# A minibinder against an integron-associated effector binding protein

The starting design is a helical minibinder of 89 residues, laid against the strands and loops of its target, an integron-associated effector binding protein from the Terrabacteria group.

Target sequence: MEFKINPYIGAGRVLLGMTPNEVQEALGAYPKKKFRKFKDDDFETDSYEWCYVYYKEPGICEAIEFHAPSSVTFNEQNLLGRPYAEVRDILKQYDDTLQFEESGLTSIRFGFGLYAPFAGDEPSEPVEGVIVFEKGYYD

Starting design: MSAAEELAELLEEALEAYVNGEPYPAFPLLEYAKRLVKEAANDPELREAFKEWFREKAADPKFFRTVRAIVKELASLDPSFSDFLEVVQ

The two are predicted to dock like this:
């Protein structure tokens, strides 16, 4: 299943602002697992084959985190599973305000981030995650 | 069970799952490490216990590379955790 990022709107058929039931309908699947990361979390996270979906009050999708085996694209570029350095260099052509960290990068301009745990030491290692998020998610 | 004990169990499970190639590669490790920073900020005994835990894990070649990534992230988030880098030296 392909998830084309539409900045601050969603990826593919899954949209920020959706309820859990709307996400289920959009993905055509039930979550494989529902869990709280910690017992004191207010809301459960839904785990799907392709992604985790995070919700806020009142159960509104605030972010979607993609992992293998999913196809997530930005501007026709696959993001997951490619060498972090390759993706980073491509993204720098579209966004000169990228925020770089030891474990990846964030594009506030386009509302997504890359997770690459070895980005700081071994930037040829692959992108392992892509998070698509709502405005203000990191505020 | 204390919040710290629950966190230690979650961190252990996430690390094991990650190094075994489970389809949950990154999310729980960083979230649990960040929570560790918050829990240990004003608790020297807890902080030392986690440092020893990371040292024990880093001694196993299976976990070393991943532990290095985690402790680098901790030090980046909070300079007071820079001594955790000793664990992967």
């Amino acid at each position: 299943m392909e998830f084309k990022i539409n900045p601050y709107i969603g990826a593919g058929r899954v949209l920020l602002g959706m309820t859990p039931n709307e996400v289920q309908e959009a993905l055509g699947a039930y979550p494989k697992k529902k869990f709280r990361k910690f017992k004191d979390d207010d809301f459960e996270t839904d785990s799907y084959e392709w992604c985790y979906v995070y919700y806020k009050e009142p159960g509104i999708c605030e972010a979607i985190e993609f992992h293998a085996p999913s196809s997530v694209t930005f501007n026709e570029q696959n993001l997951l599973g490619r060498p972090y350095a390759e993706v980073r260099d491509i993204l720098k052509q579209y966004d000169d305000t990228l925020q770089f960290e030891e474990s990846g990068l964030t594009s506030i301009r386009f509302g997504f981030g890359l997770y690459a745990p070895f980005a700081g030491d071994e930037p040829s290692e692959p992108v392992e995650g892509v998070i698509v998020f709502e405005k203000g998610y990191y505020d | 069970m204390s919040a710290a004990e629950e966190l230690a169990e979650l961190l252990e499970e996430a690390l094991e799952a990650y190094v075994n190639g489970e389809p949950y590669p990154a999310f729980p490790l960083l979230e649990y490490a960040k929570r560790l920073v918050k829990e240990a900020a004003n608790d020297p005994e807890l902080r030392e216990a986690f440092k020893e835990w990371f040292r024990e894990k880093a001694a196993d070649p299976k976990f070393f590379r991943t532990v290095r990534a985690i402790v680098k992230e901790l030090a980046s988030l909070d300079p007071s955790f820079s001594d955790f880098l000793e664990v992967v030296q």

The binder's helices 1 and 2 flank the target's Phe38, and helix 2 also rests on strand residues such as Tyr54 and Tyr115. Helix 4 faces the target's Phe118 and the acidic residues nearby. All structures and outcomes here are computed predictions, plausible but untested by experiment.

Each candidate carries substitutions in the binder and is compared with the template, the best design so far.

## Helices 2 and 4

Q: Ala69, in helix 4, rests on the target's Phe118. Does valine in place of Ala69 make a tighter or a looser binder?

A: Looser, the prediction says. Valine touches the target's Pro117 instead, suggesting that a branched side chain cannot sit as close to the ring.

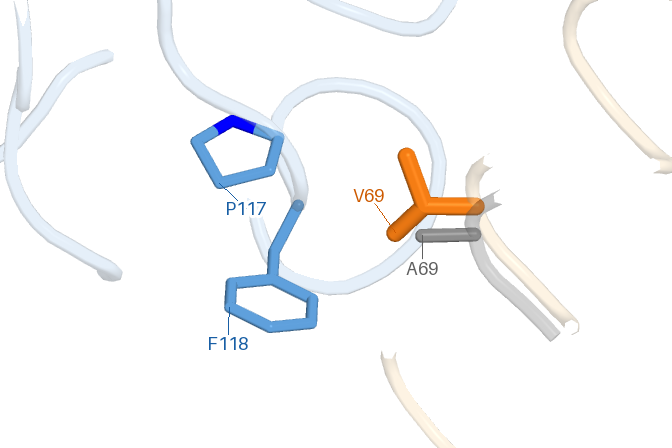
Valine in place of Ala69 near Pro117 and Phe118, with the old side chain gray, the new one orange and target residues blue. The close-ups each come from a single predicted structure, whose polar contacts are dashed; the discussion ignores those that don't recur across predictions.

Q: Ala26, in helix 2, lies against the target's Tyr115. Does leucine in place of Ala26 hold the target more tightly?

A: Seemingly not; the predicted grip stays similar. Leucine keeps Tyr115, reaches the target's Glu128 and forms a backbone hydrogen bond with its Glu65. The binder's Phe27 leaves the target's Tyr54, perhaps offsetting these gains.

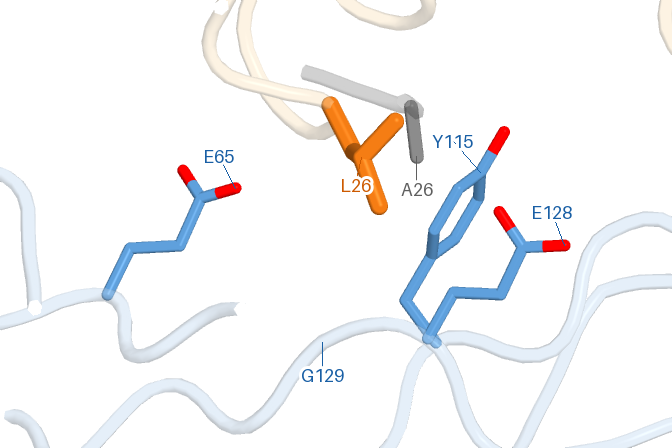
Leucine in place of Ala26, with target Glu65, Tyr115 and Glu128.

Q: Lys72, in helix 4, forms salt bridges with the target's Glu102 and Asp121. Do histidine in place of Lys72 and phenylalanine in place of Ala69, over the target's Phe118, leave the target bound more firmly?

A: No, far less firmly by prediction, and no reliable pose emerges. Crowding at 69 or loss of charge at 72 could each be responsible.

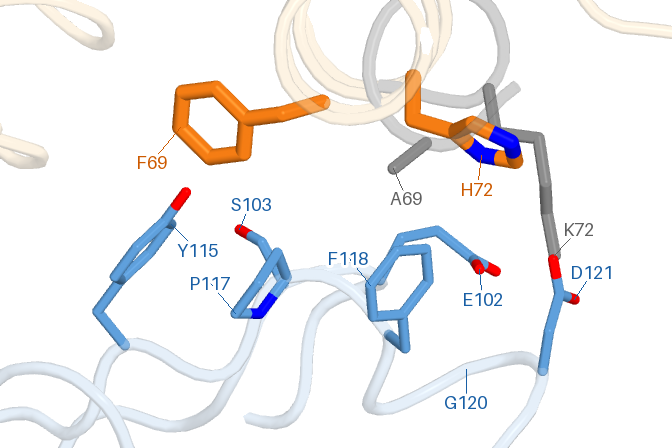
Histidine in place of Lys72 and phenylalanine in place of Ala69, near target Glu102, Phe118 and Asp121.

Q: Tyr32, in helix 2, leans on the target's Phe38. Is the interaction likely to be reinforced by aspartate in place of Tyr32, with threonine in place of the salt-bridging Lys72?

A: No, it is predicted to be badly undermined, and the binder's placement becomes uncertain. Aspartate offers an aromatic ring little, and threonine cannot form salt bridges, so either may contribute.

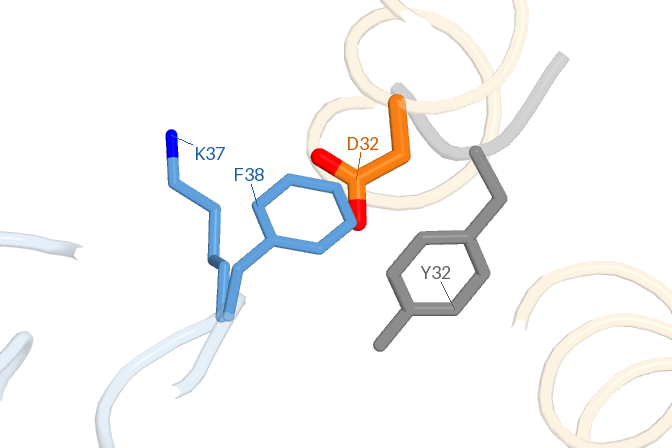
Aspartate in place of Tyr32, laid onto the earlier pose, by target Lys37 and Phe38.

Q: Arg35, in helix 2, lies on the target's Phe38. Arg65, in helix 4, lies on its Phe118 and pairs with Glu122 and Glu125. Is binding tighter or looser with lysine in place of both?

A: Looser, as modelled. Lys35 only grazes Phe38, while Lys65 keeps Phe118 but loses both salt bridges. Charge is conserved, so arginine's reach and flat tip may matter at one or both sites.

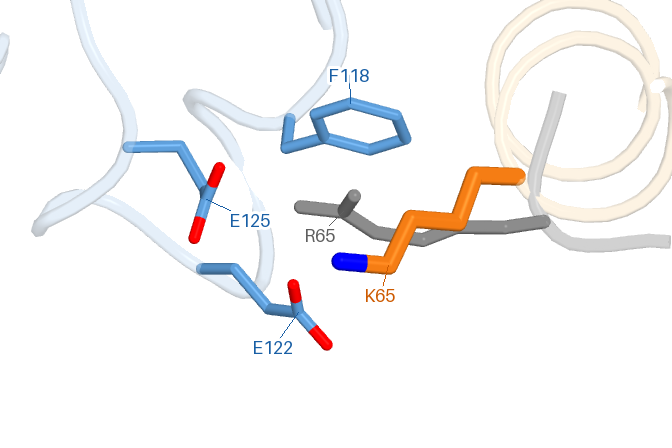
Lysine in place of Arg65, with target Phe118, Glu122 and Glu125.

Q: Leu30, in helix 2, touches the target's Tyr115. Does lysine in place of Leu30 tighten the hold?

A: Seemingly not; the computed grip is about the same. Lysine gives up Tyr115 for a salt bridge with the target's Glu101, apparently an even trade.

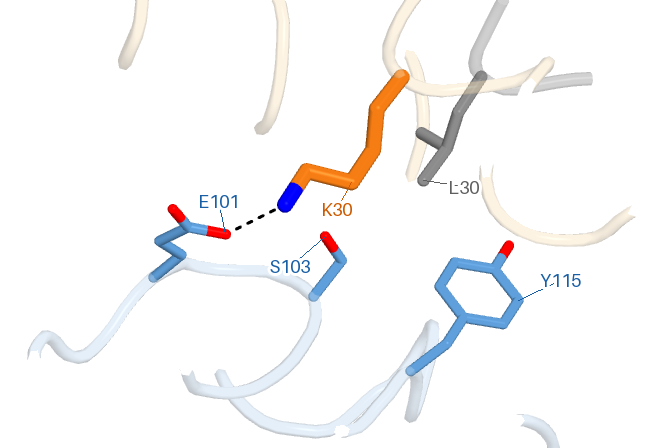
Lysine in place of Leu30, with target Glu101, Ser103 and Tyr115.

## Helix 1 and the charged side chains

Q: Leu10, in helix 1, meets the target's Phe38, and Ser76, in helix 4, brushes its Glu102. Do methionine in place of Leu10 and glutamate in place of Ser76 secure the target more firmly?

A: No, less firmly in the prediction. Methionine keeps Phe38. Glutamate contacts the target's Glu101 and Glu102 and hydrogen-bonds to the latter's backbone. Bringing acids together may cost more than that earns, though methionine could share the blame.

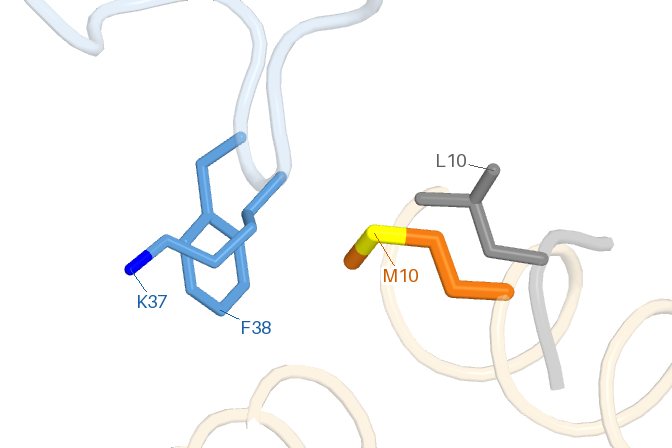
Methionine in place of Leu10, beside target Lys37 and Phe38.

Q: Glu6, in helix 1, sits against the target's Lys39. Is lysine in place of Glu6 likely to reinforce the interaction?

A: No, it is predicted to undermine it, leaving no dependable pose. Two positive side chains would now meet and probably repel.

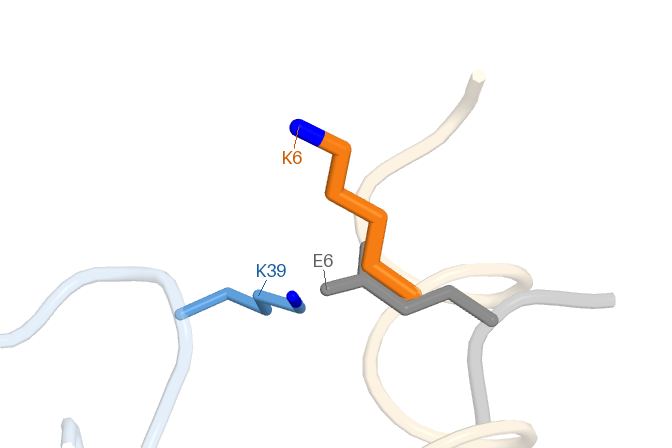
Lysine in place of Glu6, near target Lys39.

Q: Glu31, in helix 2, only skims the target's Lys37 and Phe38. Does glutamine in place of Glu31 bind tighter or looser?

A: Neither; predicted affinity roughly matches the template's. Glutamine just brushes the target's Tyr138, and the charge seems to contribute little in this pose.

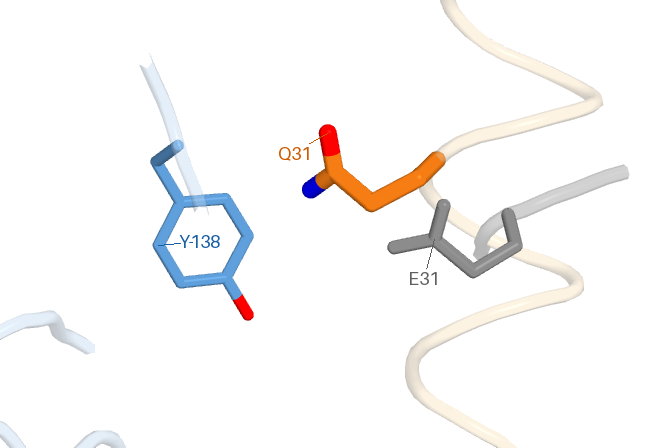
Glutamine in place of Glu31 near target Tyr138, with the old binder laid onto the new pose.

Q: Arg68, in helix 4, forms salt bridges with the target's Asp121 and Glu122. Does asparagine in place of Arg68 hold on more tightly?

A: Seemingly not; the modelled grip loosens. Asparagine makes no lasting contact, presumably because it is short and uncharged.

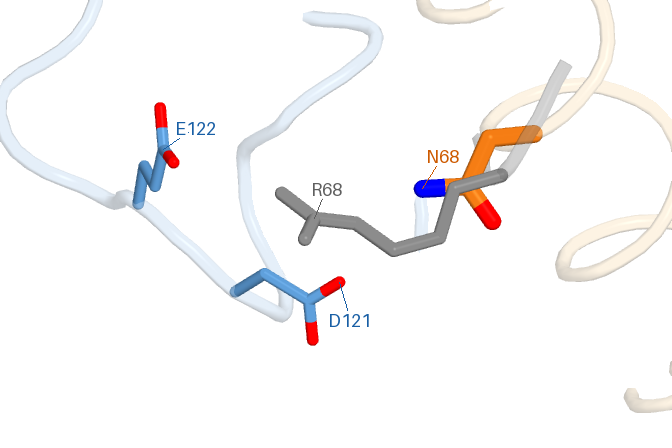
Asparagine in place of Arg68, with target Asp121 and Glu122.

Q: Back in helix 1, facing the target's Lys39, does arginine in place of Glu6 leave the target more firmly bound?

A: No, less firmly by prediction, with the pose unresolved. Lysine and arginine fare alike here, which points to their shared positive charge.

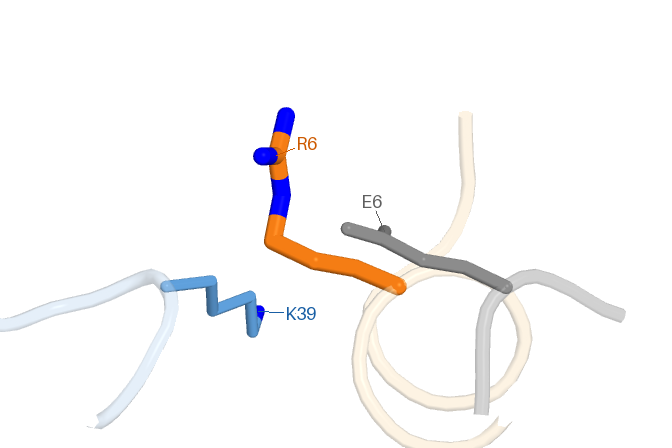
Arginine in place of Glu6, near target Lys39.

Q: Leu10 meets the target's Phe38, and Lys72 pairs with its Glu102 and Asp121. Are phenylalanine in place of Leu10 and serine in place of Lys72 likely to strengthen the interaction?

A: No, they are predicted to weaken it. Phenylalanine contacts the target's Lys37 instead of Phe38, and serine scarcely reaches Glu102. The lost salt bridges are a plausible cause, although Lys72 has not been changed alone.

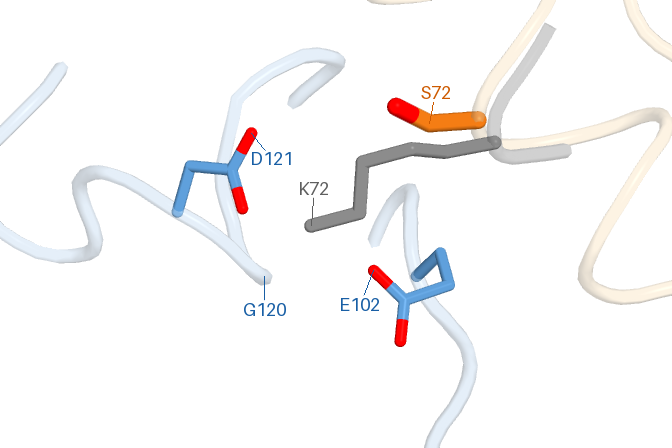
Serine in place of Lys72, with target Glu102 and Asp121.

## Helices 3 and 4, and the approach to helix 2

Q: Lys51, in helix 3, has no stable contact with the target. Does glutamate in place of Lys51 give tighter or looser binding?

A: Looser, as computed, with no trustworthy pose. Contacts do not explain this; an effect on the binder's fold or overall charge is only a guess.

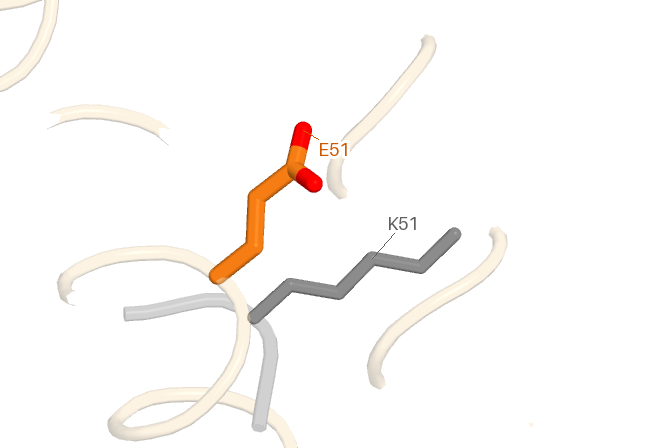
Glutamate in place of Lys51, with no target residue close enough to draw.

Q: Arg65 covers the target's Phe118 and pairs with its Glu122 and Glu125. Does phenylalanine in place of Arg65 grip more tightly?

A: Seemingly not; the predicted grip loosens greatly, and the binder finds no settled position. A ring might stack on Phe118 but cannot pair with acids. Because this substitution stands alone, it is direct evidence that the position matters.

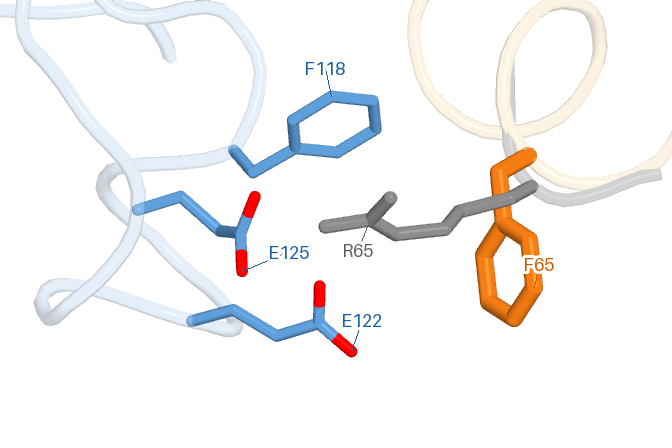
Phenylalanine in place of Arg65, laid onto the earlier pose, with target Phe118, Glu122 and Glu125.

Q: Tyr18, in helix 1, hydrogen-bonds to the target's Glu128, and Leu30 touches its Tyr115. Do asparagine in place of Tyr18 and alanine in place of Leu30 make the binding firmer?

A: No, it is predicted to be less firm. Both shorter side chains lose steady contact. Since lysine at 30 leaves Tyr115 without apparent cost, the tyrosine may be the greater loss, but this pair cannot establish that.

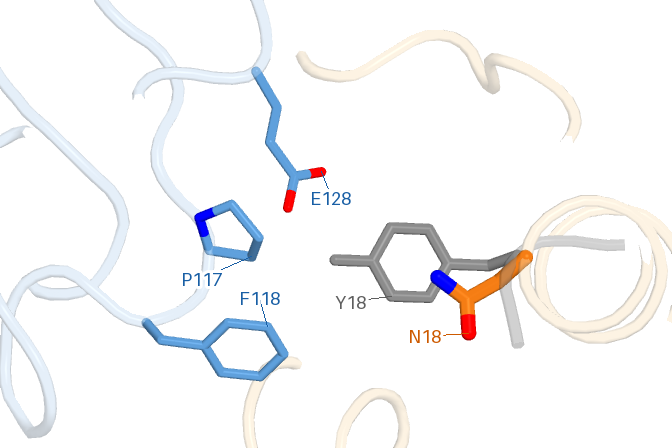
Asparagine in place of Tyr18, near target Pro117, Phe118 and Glu128.

Q: Tyr24, in the loop before helix 2, grazes the target's Tyr52. Is leucine in place of both Tyr24 and the salt-bridging Arg65 likely to reinforce the interaction?

A: No, the prediction has it undermined, without a clear pose. Losing the charge at 65 would fit the phenylalanine result, though the loop substitution may also count.

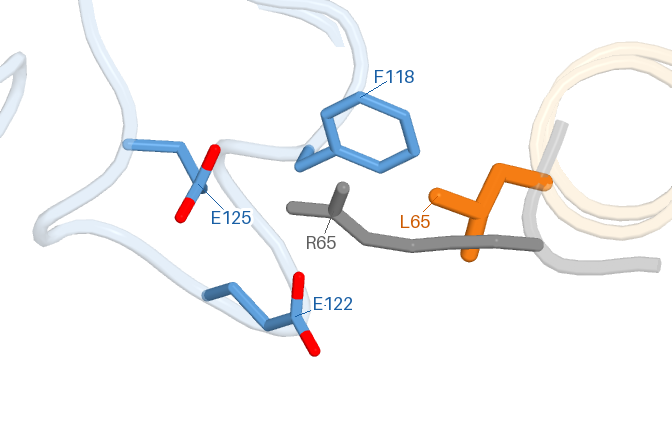
Leucine in place of Arg65, laid onto the earlier pose, with target Phe118, Glu122 and Glu125.

## Helix 2 and its neighbours

Q: Ala33, in helix 2, makes no lasting contact with the target. Is binding tighter or looser with lysine in place of Ala33?

A: Tighter, by prediction, and this candidate becomes the template. Lysine makes no lasting contact either, so the benefit is presumably indirect. The binder's Tyr18 gains the target's Phe118 and its Pro28 gains the target's Lys37, while its Pro23 loses a backbone hydrogen bond to the target's Tyr52.

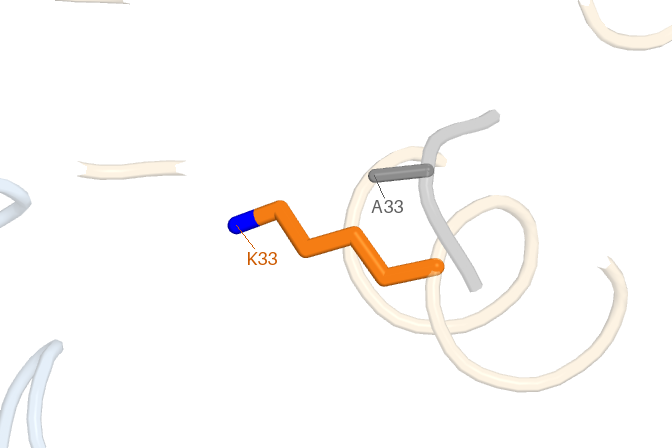
Lysine in place of Ala33, with no target residue near enough to show.

Q: In this template, Tyr24 skims the target's Tyr52 and Glu65, and Arg65 retains Phe118 and its salt bridges. Do threonine in place of Tyr24 and methionine in place of Arg65 hold the target more tightly?

A: Seemingly not; the computed grip loosens. Threonine stays just as peripheral. Methionine loses the salt bridges and hardly touches Phe118, and the binder's Arg68 lets go of the target's Glu122. Position 65 is the likelier cause.

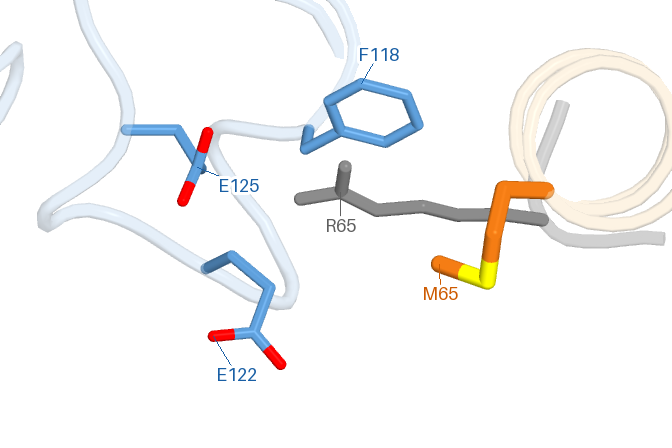
Methionine in place of Arg65, with target Phe118, Glu122 and Glu125.

Q: In helix 2, Phe27 now rests on the target's Tyr54 and Ile131, with a backbone hydrogen bond to its Glu65, while Leu30 has no steady partner. Do valine in place of Phe27 and methionine in place of Leu30 leave the target bound more firmly?

A: Yes, far more firmly in the prediction, and both are kept. Valine preserves those contacts, while methionine only brushes the target's Glu101 and Ser103. The binder's Glu31 gains a salt bridge with the target's Lys37, and its Tyr18 trades the target's Phe118 for a hydrogen bond to Tyr115. A smaller side chain at 27 may let the helix seat better, but neither substitution is tested alone.

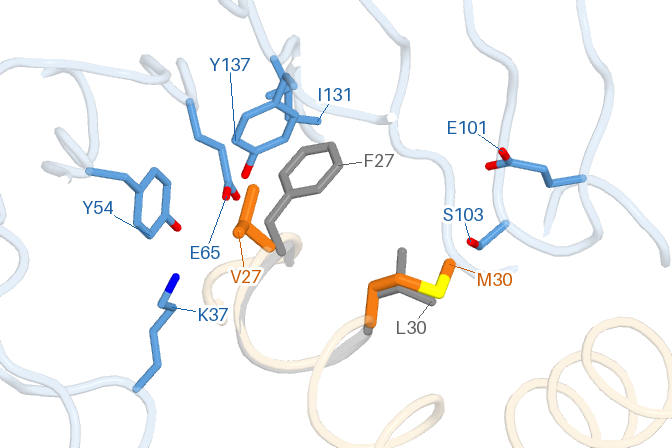
Valine in place of Phe27 and methionine in place of Leu30, with target Tyr54, Glu65, Glu101, Ser103 and Ile131.

## What the target wants

The best design overall carries Val27, Met30 and Lys33. It has a confidently modelled interface and is predicted to bind far better than the starting design.

Final design: MSAAEELAELLEEALEAYVNGEPYPAVPLMEYKKRLVKEAANDPELREAFKEWFREKAADPKFFRTVRAIVKELASLDPSFSDFLEVVQ

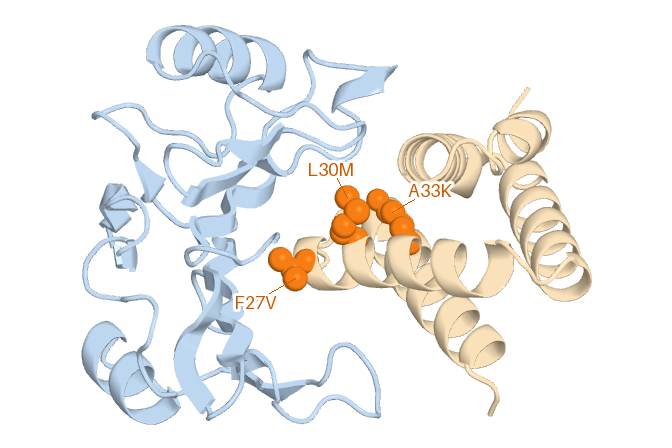
The final complex, with the target pale blue, the binder pale orange and the side chains that differ from the start as orange spheres.

On helix 4, the predictions favor long, positive side chains facing the target's acids: Arg65 for Glu122 and Glu125, Arg68 for Asp121, and Lys72 for Glu102 and Asp121. Among them, position 69 does best as a small alanine against the target's Phe118.

On helix 2, they favor compact, nonpolar Val27 against the target's Tyr54 and Ile131, together with Met30, and Lys33 away from direct contact. The binder's Leu10, Tyr32 and Arg35 surround the target's Phe38, its Tyr18 hydrogen-bonds to the target's Tyr115, and its acidic Glu6 and Glu31 meet the target's Lys39 and Lys37.

The predictions argue against positive charge at binder position 6, neutral residues at 65, 68 and probably 72, bulk at 69, and glutamate at 51. Extra contacts alone do not reliably improve predicted binding.